Interviewer: A tryptophan sits among arginines and a lysine on a helix of our target, a DUF6898 domain-containing protein from Rhodospirillaceae.

The target sequence is: MARHQDPQPDTVLFEFVYQGAFVRVSAIDPQTNTEVRMVGDPNLSRESLKAAALRKLIWVMRRDGKLR

The starting binder, an antibody Fv, is: VH: EVQLVESGGGLVKPGGSLRLSCAASGYSFIMGNIHWVRQAPGKGLEWIGYIDPDEDETHYNEKFKTRFTISVDKAKNSAYLQMNSLRAEDTAVYYCTRGDYAHIALDYWGQGTLVTVSS VL: DIQMTQSPSSLSASVGDRVTITCRASEDVDDYLAWYQQKPGKVPKLLIYDASKLQTGVPSRFSGTGSGTDYTLTISSLQPEDVATYFCQQMYSLPFTFGQGTKLEIK

Predicted starting complex, target first:
């Protein structure tokens, strides 16, 4: 499997689905098709939620040996 | 306030099994990971593994993977560490601790539960 | 496995001293490094995450520096309540290993 640089915030795709007491946040790296999902606090800003989801994406990709 | 409470420790003979519990409260259980860490008396910290309760996904220190199993019961906001084929060197205080993806660190720790493996 | 080596293993210092504890990783851990304090008879407590970021509620006399393989925890002016064992941990790659600890005592 080819190893990649850390995904940059402006290249990562984010989705938000608000479900009352929760917000589901997805982060997708289109270069590797790696997708992570997390449950967040809907009262936090989208920027805070994006930051957390991005960190999960990077951490998961590193855990799985996909990053340099 | 976030709380993690371990239970289930005790005295067990070598070769035996024990299941530890970790009851979580004060946050949405599926928002954080649960890690297990142990500390032998007078020694350092040793990371065992973690579970992402939202994904129901586990990752282990390979040292423990054949003998220890981490699981969750989301309905009870609880995580478990099943320990099999216990040895004297498994004698330790076992902690459950929370990780989140914003702070890539173990930010809340339980009080620990002592496991003693002795003849 | 990434080995985390702390130094010194123990030290004694006086109240008011500047104390430094180092942590060396066998591989680059890209600032995925945390510091924990364990006071005698107590459970570990997070002090620093992301190598240099102070956890909420931790006194500002604690700071973290470093990058790559070399990281340092500094206490700018040692206080009596800082008697503890300090651990670093990398969370860069599995298994998420700890250093062996540094025991800090007051002279």
């Amino acid at each position: 499997m080819a190893r990649h640089q850390d995904p940059q915030p402006d290249t990562v795709l984010f989705e938000f689905v608000y479900q009352g007491a929760f917000v589901r946040v997805s982060a997708i790296d289109p270069q590797t098709n790696t997708e992570v999902r997390m449950v967040g606090d809907p009262n936090l800003s989208r920027e805070s939620l994006k930051a957390a989801a991005l960190r999960k994406l990077i951490w998961v990709m590193r855990r799985d040996g996909k990053l340099r | 306030e976030v709380q993690l409470v371990e239970s289930g420790g005790g005295l067990v003979k070598p070769g035996g099994s024990l299941r530890l519990s970790c009851a979580a409260s004060g946050y949405s259980f599926i928002m954080g990971n649960i890690h297990w860490v142990r500390q032998a008396p007078g020694k350092g910290l040793e990371w065992i593994g973690y579970i992402d309760p939202d994904e129901d996904e586990t990752h282990y220190n390979e040292k423990f993977k054949t003998r220890f199993t981490i699981s969750v019961d989301k309905a009870k906001n609880s995580a478990y560490l099943q320990m099999n084929s216990l040895r004297a060197e498994d004698t330790a205080v076992y902690y459950c601790t929370r990780g989140d993806y914003a702070h890539i660190a173990l930010d809340y720790w339980g009080q620990g539960t002592l496991v003693t493996v002795s003849s | 496995d990434i080995q985390m080596t702390q130094s010194p293993s123990s030290l004694s210092a006086s109240v008011g001293d500047r104390v430094t504890i180092t942590c060396r990783a066998s591989e680059d851990v890209d600032d995925y490094l945390a510091w924990y304090q364990q006071k005698p008879g107590k459970v570990p407590k997070l002090l620093i995450y992301d190598a240099s970021k102070l956890q909420t509620g931790v006194p500002s006399r604690f700071s973290g520096t470093g990058s790559g393989t070399d990281y340092t925890l500094t206490i700018s002016s040692l206080q009596p309540e800082d008697v503890a064992t300090y651990f670093c941990q990398q969370m860069y790659s599995l298994p998420f290993t700890f250093g062996q600890g540094t025991k800090l005592e007051i002279k």

How do they meet?

Designer: All structures and binding outcomes here are computed, not measured. H: and L: mark the binder's heavy and light chains, each numbered sequentially, and unprefixed residues are the target's. That tryptophan, W59, lies against H:Y50, H:Y101, H:I104 and L:F96. Acidic binder residues pair with R55, K56, R62 and R63 on the helix, and with R24 on a strand. Each trial starts from the best design so far, the parent.

Interviewer: Is binding preserved with H:Y101->L?

Designer: No, predicted binding is reduced. This CDR-H3 tyrosine rests against K56 and W59 and makes a backbone hydrogen bond to R55. Leucine may be a poor replacement for its broad ring, but the variant's placement is too uncertain to tell.

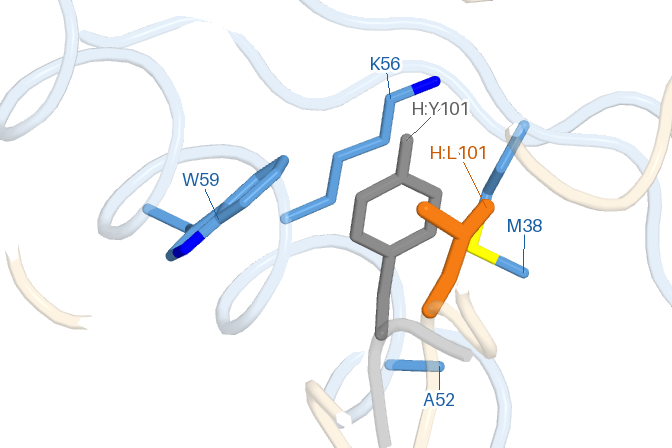
H:Y101->L is shown with the old side chain gray, the new one orange, and target M38, A52, K56 and W59 blue. Only one of the repeated predictions is pictured each time, with dashes for its possible hydrogen bonds; some don't hold up in repeat predictions, and the text doesn't count them.

Interviewer: Does L:D50->R make the binder stick better?

Designer: No, modelled binding stays roughly where it is, so the parent stands. This CDR-L2 position gives up its salt bridge to R55, and L:M91 loses its backbone hydrogen bond to W59. The contacts don't explain why that costs so little.

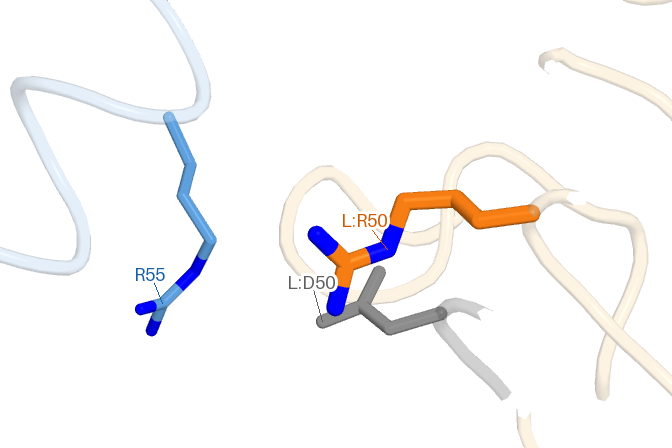
L:D50->R is shown with target R55.

Interviewer: After H:D54->E, does it attach better?

Designer: Yes, it is predicted to attach better, and this becomes the parent. Glutamate, in CDR-H2, keeps the R24 salt bridge and also touches R37 and V39. Its neighbour H:E55 gains a salt bridge to R37 and a hydrogen bond to that residue's backbone, though L:Y92 loses its hydrogen bond to R62. The extra methylene probably lets the loop fit the strands better.

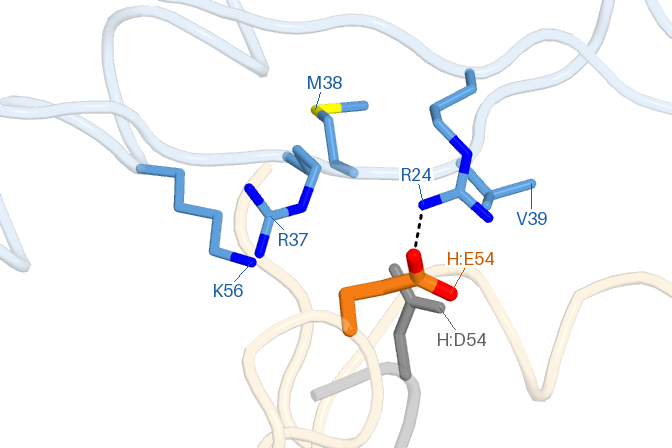
H:D54->E is shown with target R24, R37, M38, V39 and K56.

Interviewer: Where does L:Y92->H stand relative to the parent?

Designer: Ahead in the prediction, so it is carried forward. The CDR-L3 tyrosine leans on R62, whereas the smaller histidine only grazes R62 and R63. That hardly explains a gain, which may arise elsewhere: H:E54 now touches M38, and H:Y101 makes a backbone hydrogen bond to R55 that the parent lacks.

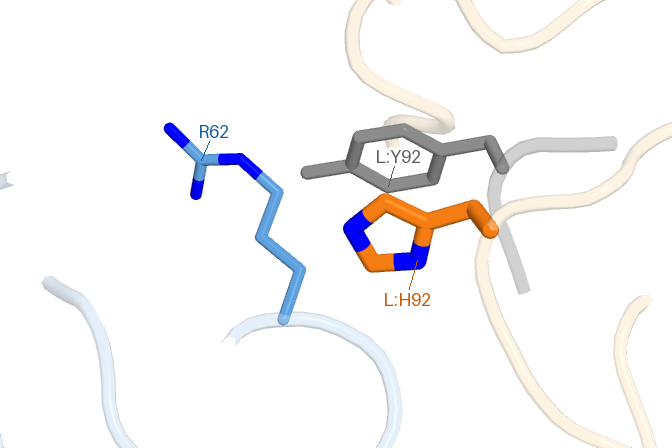
L:Y92->H is shown with target R62.

Interviewer: Is binding preserved with L:D50->Y?

Designer: No, computed binding is reduced. Tyrosine lies against R55 in place of the salt bridge. Arginine also loses that bridge without an evident penalty, so the trouble may be fitting a rigid, bulky ring here.

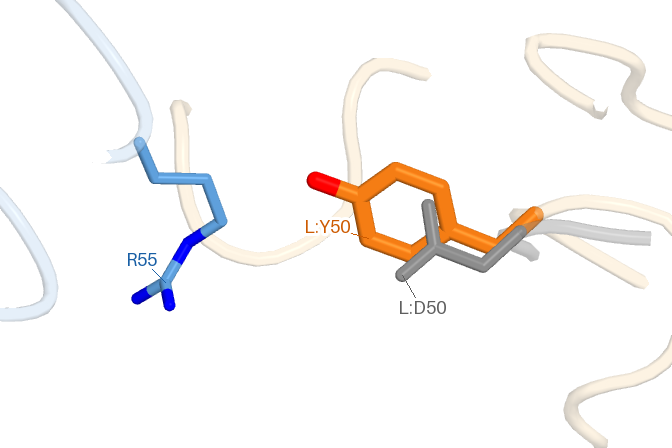
L:D50->Y is shown with target R55.

Interviewer: Does H:E55->R improve the binder's hold?

Designer: No, it makes predicted binding worse. The CDR-H2 glutamate pairs with R37 and K56 and hydrogen-bonds to the R37 backbone. Arginine finds a salt bridge with E35, but gives up those interactions and brings positive charge close to R37, which probably repels it.

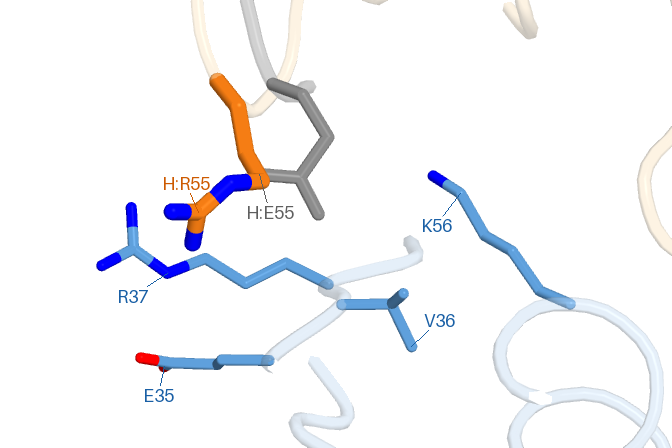
H:E55->R is shown with target E35, V36, R37 and K56.

Interviewer: After H:F29->W, does it attach better?

Designer: No, it is expected to attach about as before, and the substitution is dropped. Neither ring at this CDR-H1 position keeps in contact with the target. Elsewhere, H:Y101 trades W59 for M38 and H:E55 loses its bridge to K56, with little apparent net effect.

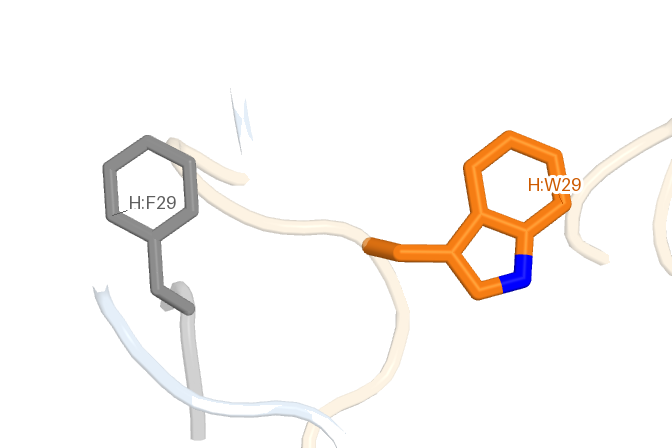
H:F29->W is shown with the old binder laid onto the new pose and no target residue near enough to draw.

Interviewer: Where does H:E54->D stand?

Designer: Far behind the parent in predicted binding. Aspartate still pairs with R24 but no longer touches R37 or M38, and H:E55 loses its salt bridge and hydrogen bond to R37. The charge is unchanged, which suggests that reach is what matters.

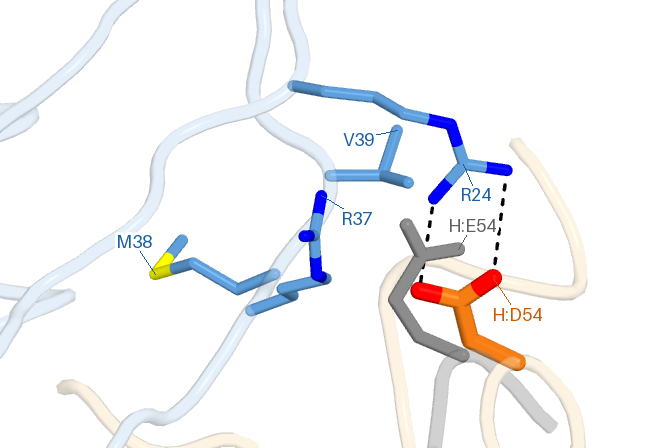
H:E54->D is shown with target R24, R37, M38 and V39.

Interviewer: Is binding preserved with H:A102->E?

Designer: Yes, essentially preserved in the model, and the parent stays. This CDR-H3 alanine only brushes R55, while glutamate makes a backbone hydrogen bond to it. No salt bridge appears, so the added charge seems to go unused.

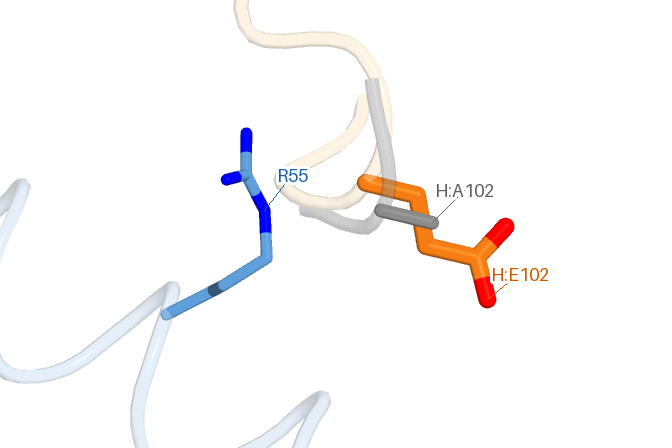
H:A102->E is shown with target R55.

Interviewer: Does H:I104->V + L:L94->N make it stick better?

Designer: No, computed binding gets worse. Valine in CDR-H3 still meets W59, but the polar asparagine in CDR-L3 loses leucine's contact with R63. The bridge from H:E55 to K56 and the backbone bond from H:Y101 to R55 also go. Less nonpolar surface against the helix is a plausible cause, though neither substitution can be blamed alone.

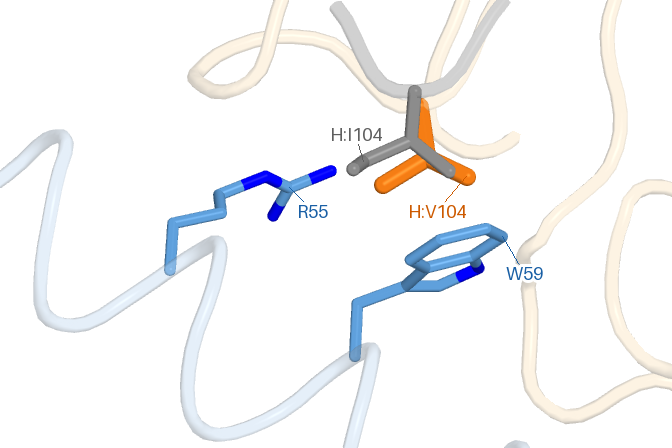
H:I104->V is shown with target R55 and W59.

Interviewer: After L:D30->L + L:F96->L, does it attach better?

Designer: Yes, it is predicted to attach better, and both substitutions enter the parent. In CDR-L1, L:L30 stays against R62 without aspartate's salt bridge. In CDR-L3, L:L96 lets go of W59, while L:L94 now touches it. L:H92 settles against R62, and L:Y32 loses contact with W59 and R62. The light chain may fit the helix better this way, but the credit belongs to the pair.

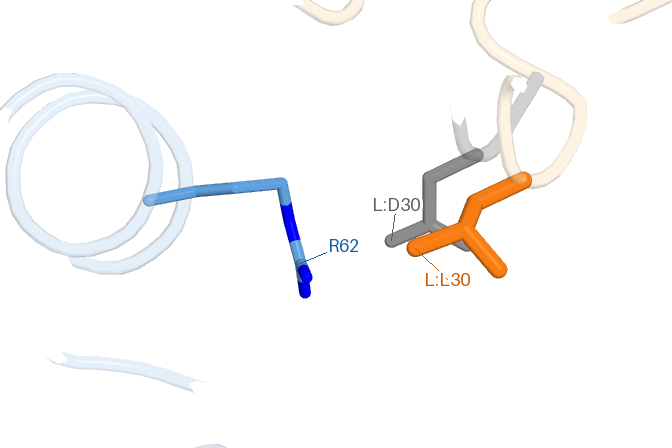
L:D30->L is shown with target R62.

Interviewer: Where does H:E54->D stand against this parent?

Designer: Behind it, by prediction. The R24 salt bridge survives, but glutamate's close fit against R24 and R37 goes, as does the hydrogen bond from H:E55 to the R37 backbone. L:L30 also leaves R62. Again, aspartate seems too short.

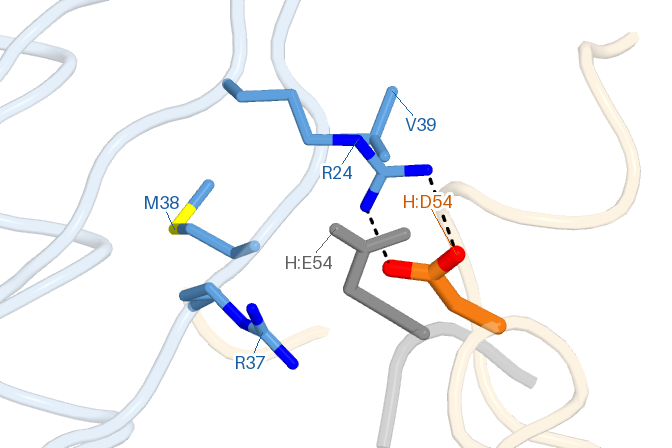
H:E54->D is shown with target R24, R37, M38 and V39.

Interviewer: Is binding preserved with H:A102->E on this parent?

Designer: Yes, predicted binding is essentially preserved, and alanine stays. Both residues make the same backbone hydrogen bond to R55, which presumably needs no particular side chain.

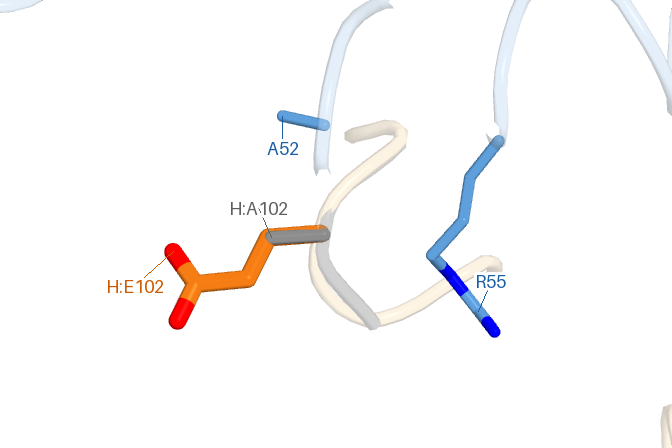
H:A102->E is shown with target A52 and R55.

Interviewer: Does H:E55->R help this parent stick?

Designer: No, it makes modelled binding far worse. Glutamate's K56 salt bridge and its hydrogen bond to the R37 backbone are lost. Arginine bonds to the E35 backbone, but again sits near the positive R37, so a charge mismatch is the likely cause.

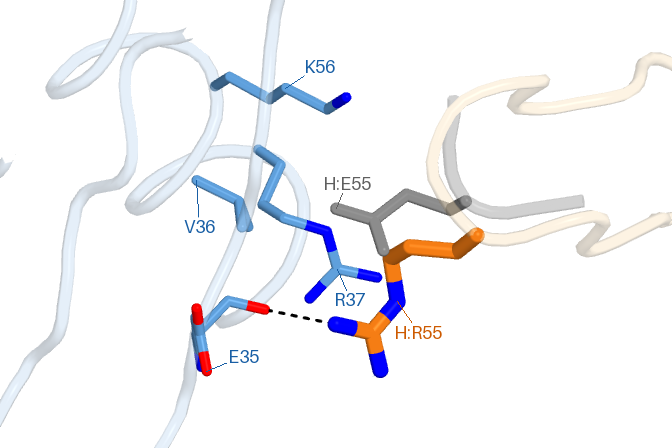
H:E55->R is shown with target E35, V36, R37 and K56.

Interviewer: After H:D52->I + L:L30->R, does it attach better?

Designer: No, it is predicted to attach far less well. In the parent, H:D52 in CDR-H2 pairs with K56, and L:L30 rests on R62. The variant cannot be placed reliably, so its contacts are unknown. Removing an acid and adding a base probably suits this positive surface poorly, but the effects cannot be separated.

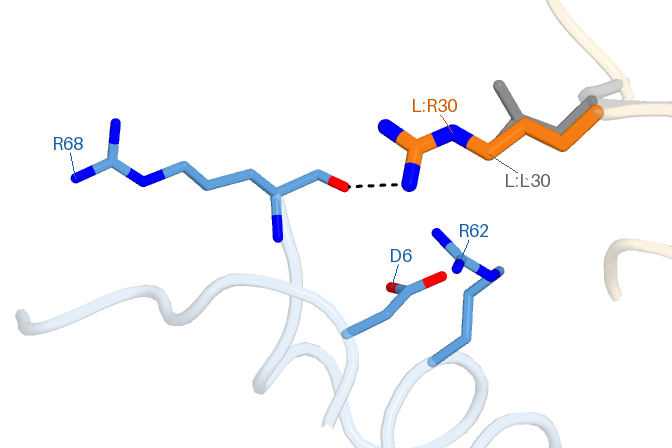
L:L30->R is shown with target D6, R62 and R68.

Interviewer: Which design comes out best overall?

Designer: The one carrying H:D54->E + L:D30->L + L:Y92->H + L:F96->L. Its predicted binding is far better than the starting design's, and its interface is modelled with confidence.

Its sequence is: VH: EVQLVESGGGLVKPGGSLRLSCAASGYSFIMGNIHWVRQAPGKGLEWIGYIDPEEDETHYNEKFKTRFTISVDKAKNSAYLQMNSLRAEDTAVYYCTRGDYAHIALDYWGQGTLVTVSS VL: DIQMTQSPSSLSASVGDRVTITCRASEDVLDYLAWYQQKPGKVPKLLIYDASKLQTGVPSRFSGTGSGTDYTLTISSLQPEDVATYFCQQMHSLPLTFGQGTKLEIK

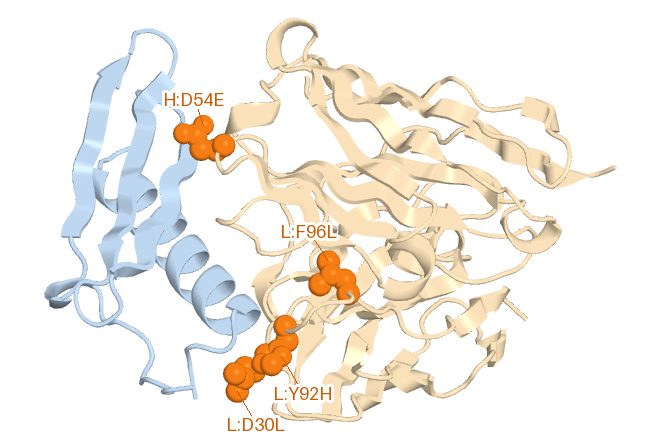
The whole final complex is shown with the target pale blue, the binder pale orange, and side chains that differ from the start as orange spheres.

Interviewer: What does this target want from a binder?

Designer: The predictions favor an acidic CDR-H2 with enough reach: glutamate at H:54 for R24 and R37, and glutamate at H:55 for K56 and the R37 backbone. H:D52 also pairs with K56, though it is never changed alone.

Along the helix they favor aromatic and nonpolar side chains, with H:Y101 against K56 and W59. The case for H:I104 and L:L94 around W59, and for leucines at L:30 and L:96, rests on paired substitutions. Beside R62, histidine does better than tyrosine at L:92. H:Y50, H:E57 and H:H59 meet R63, and H:I30 and H:M31 cover V39, but no trial tests them.

The predictions argue against shortening H:E54, reversing the charge of H:E55, replacing H:Y101 with leucine or putting tyrosine at L:50. Charge alone is an incomplete guide, since glutamate at H:102 and arginine at L:50 both change little. An acid seems to help most where its length also lets the loop fit closely against the target.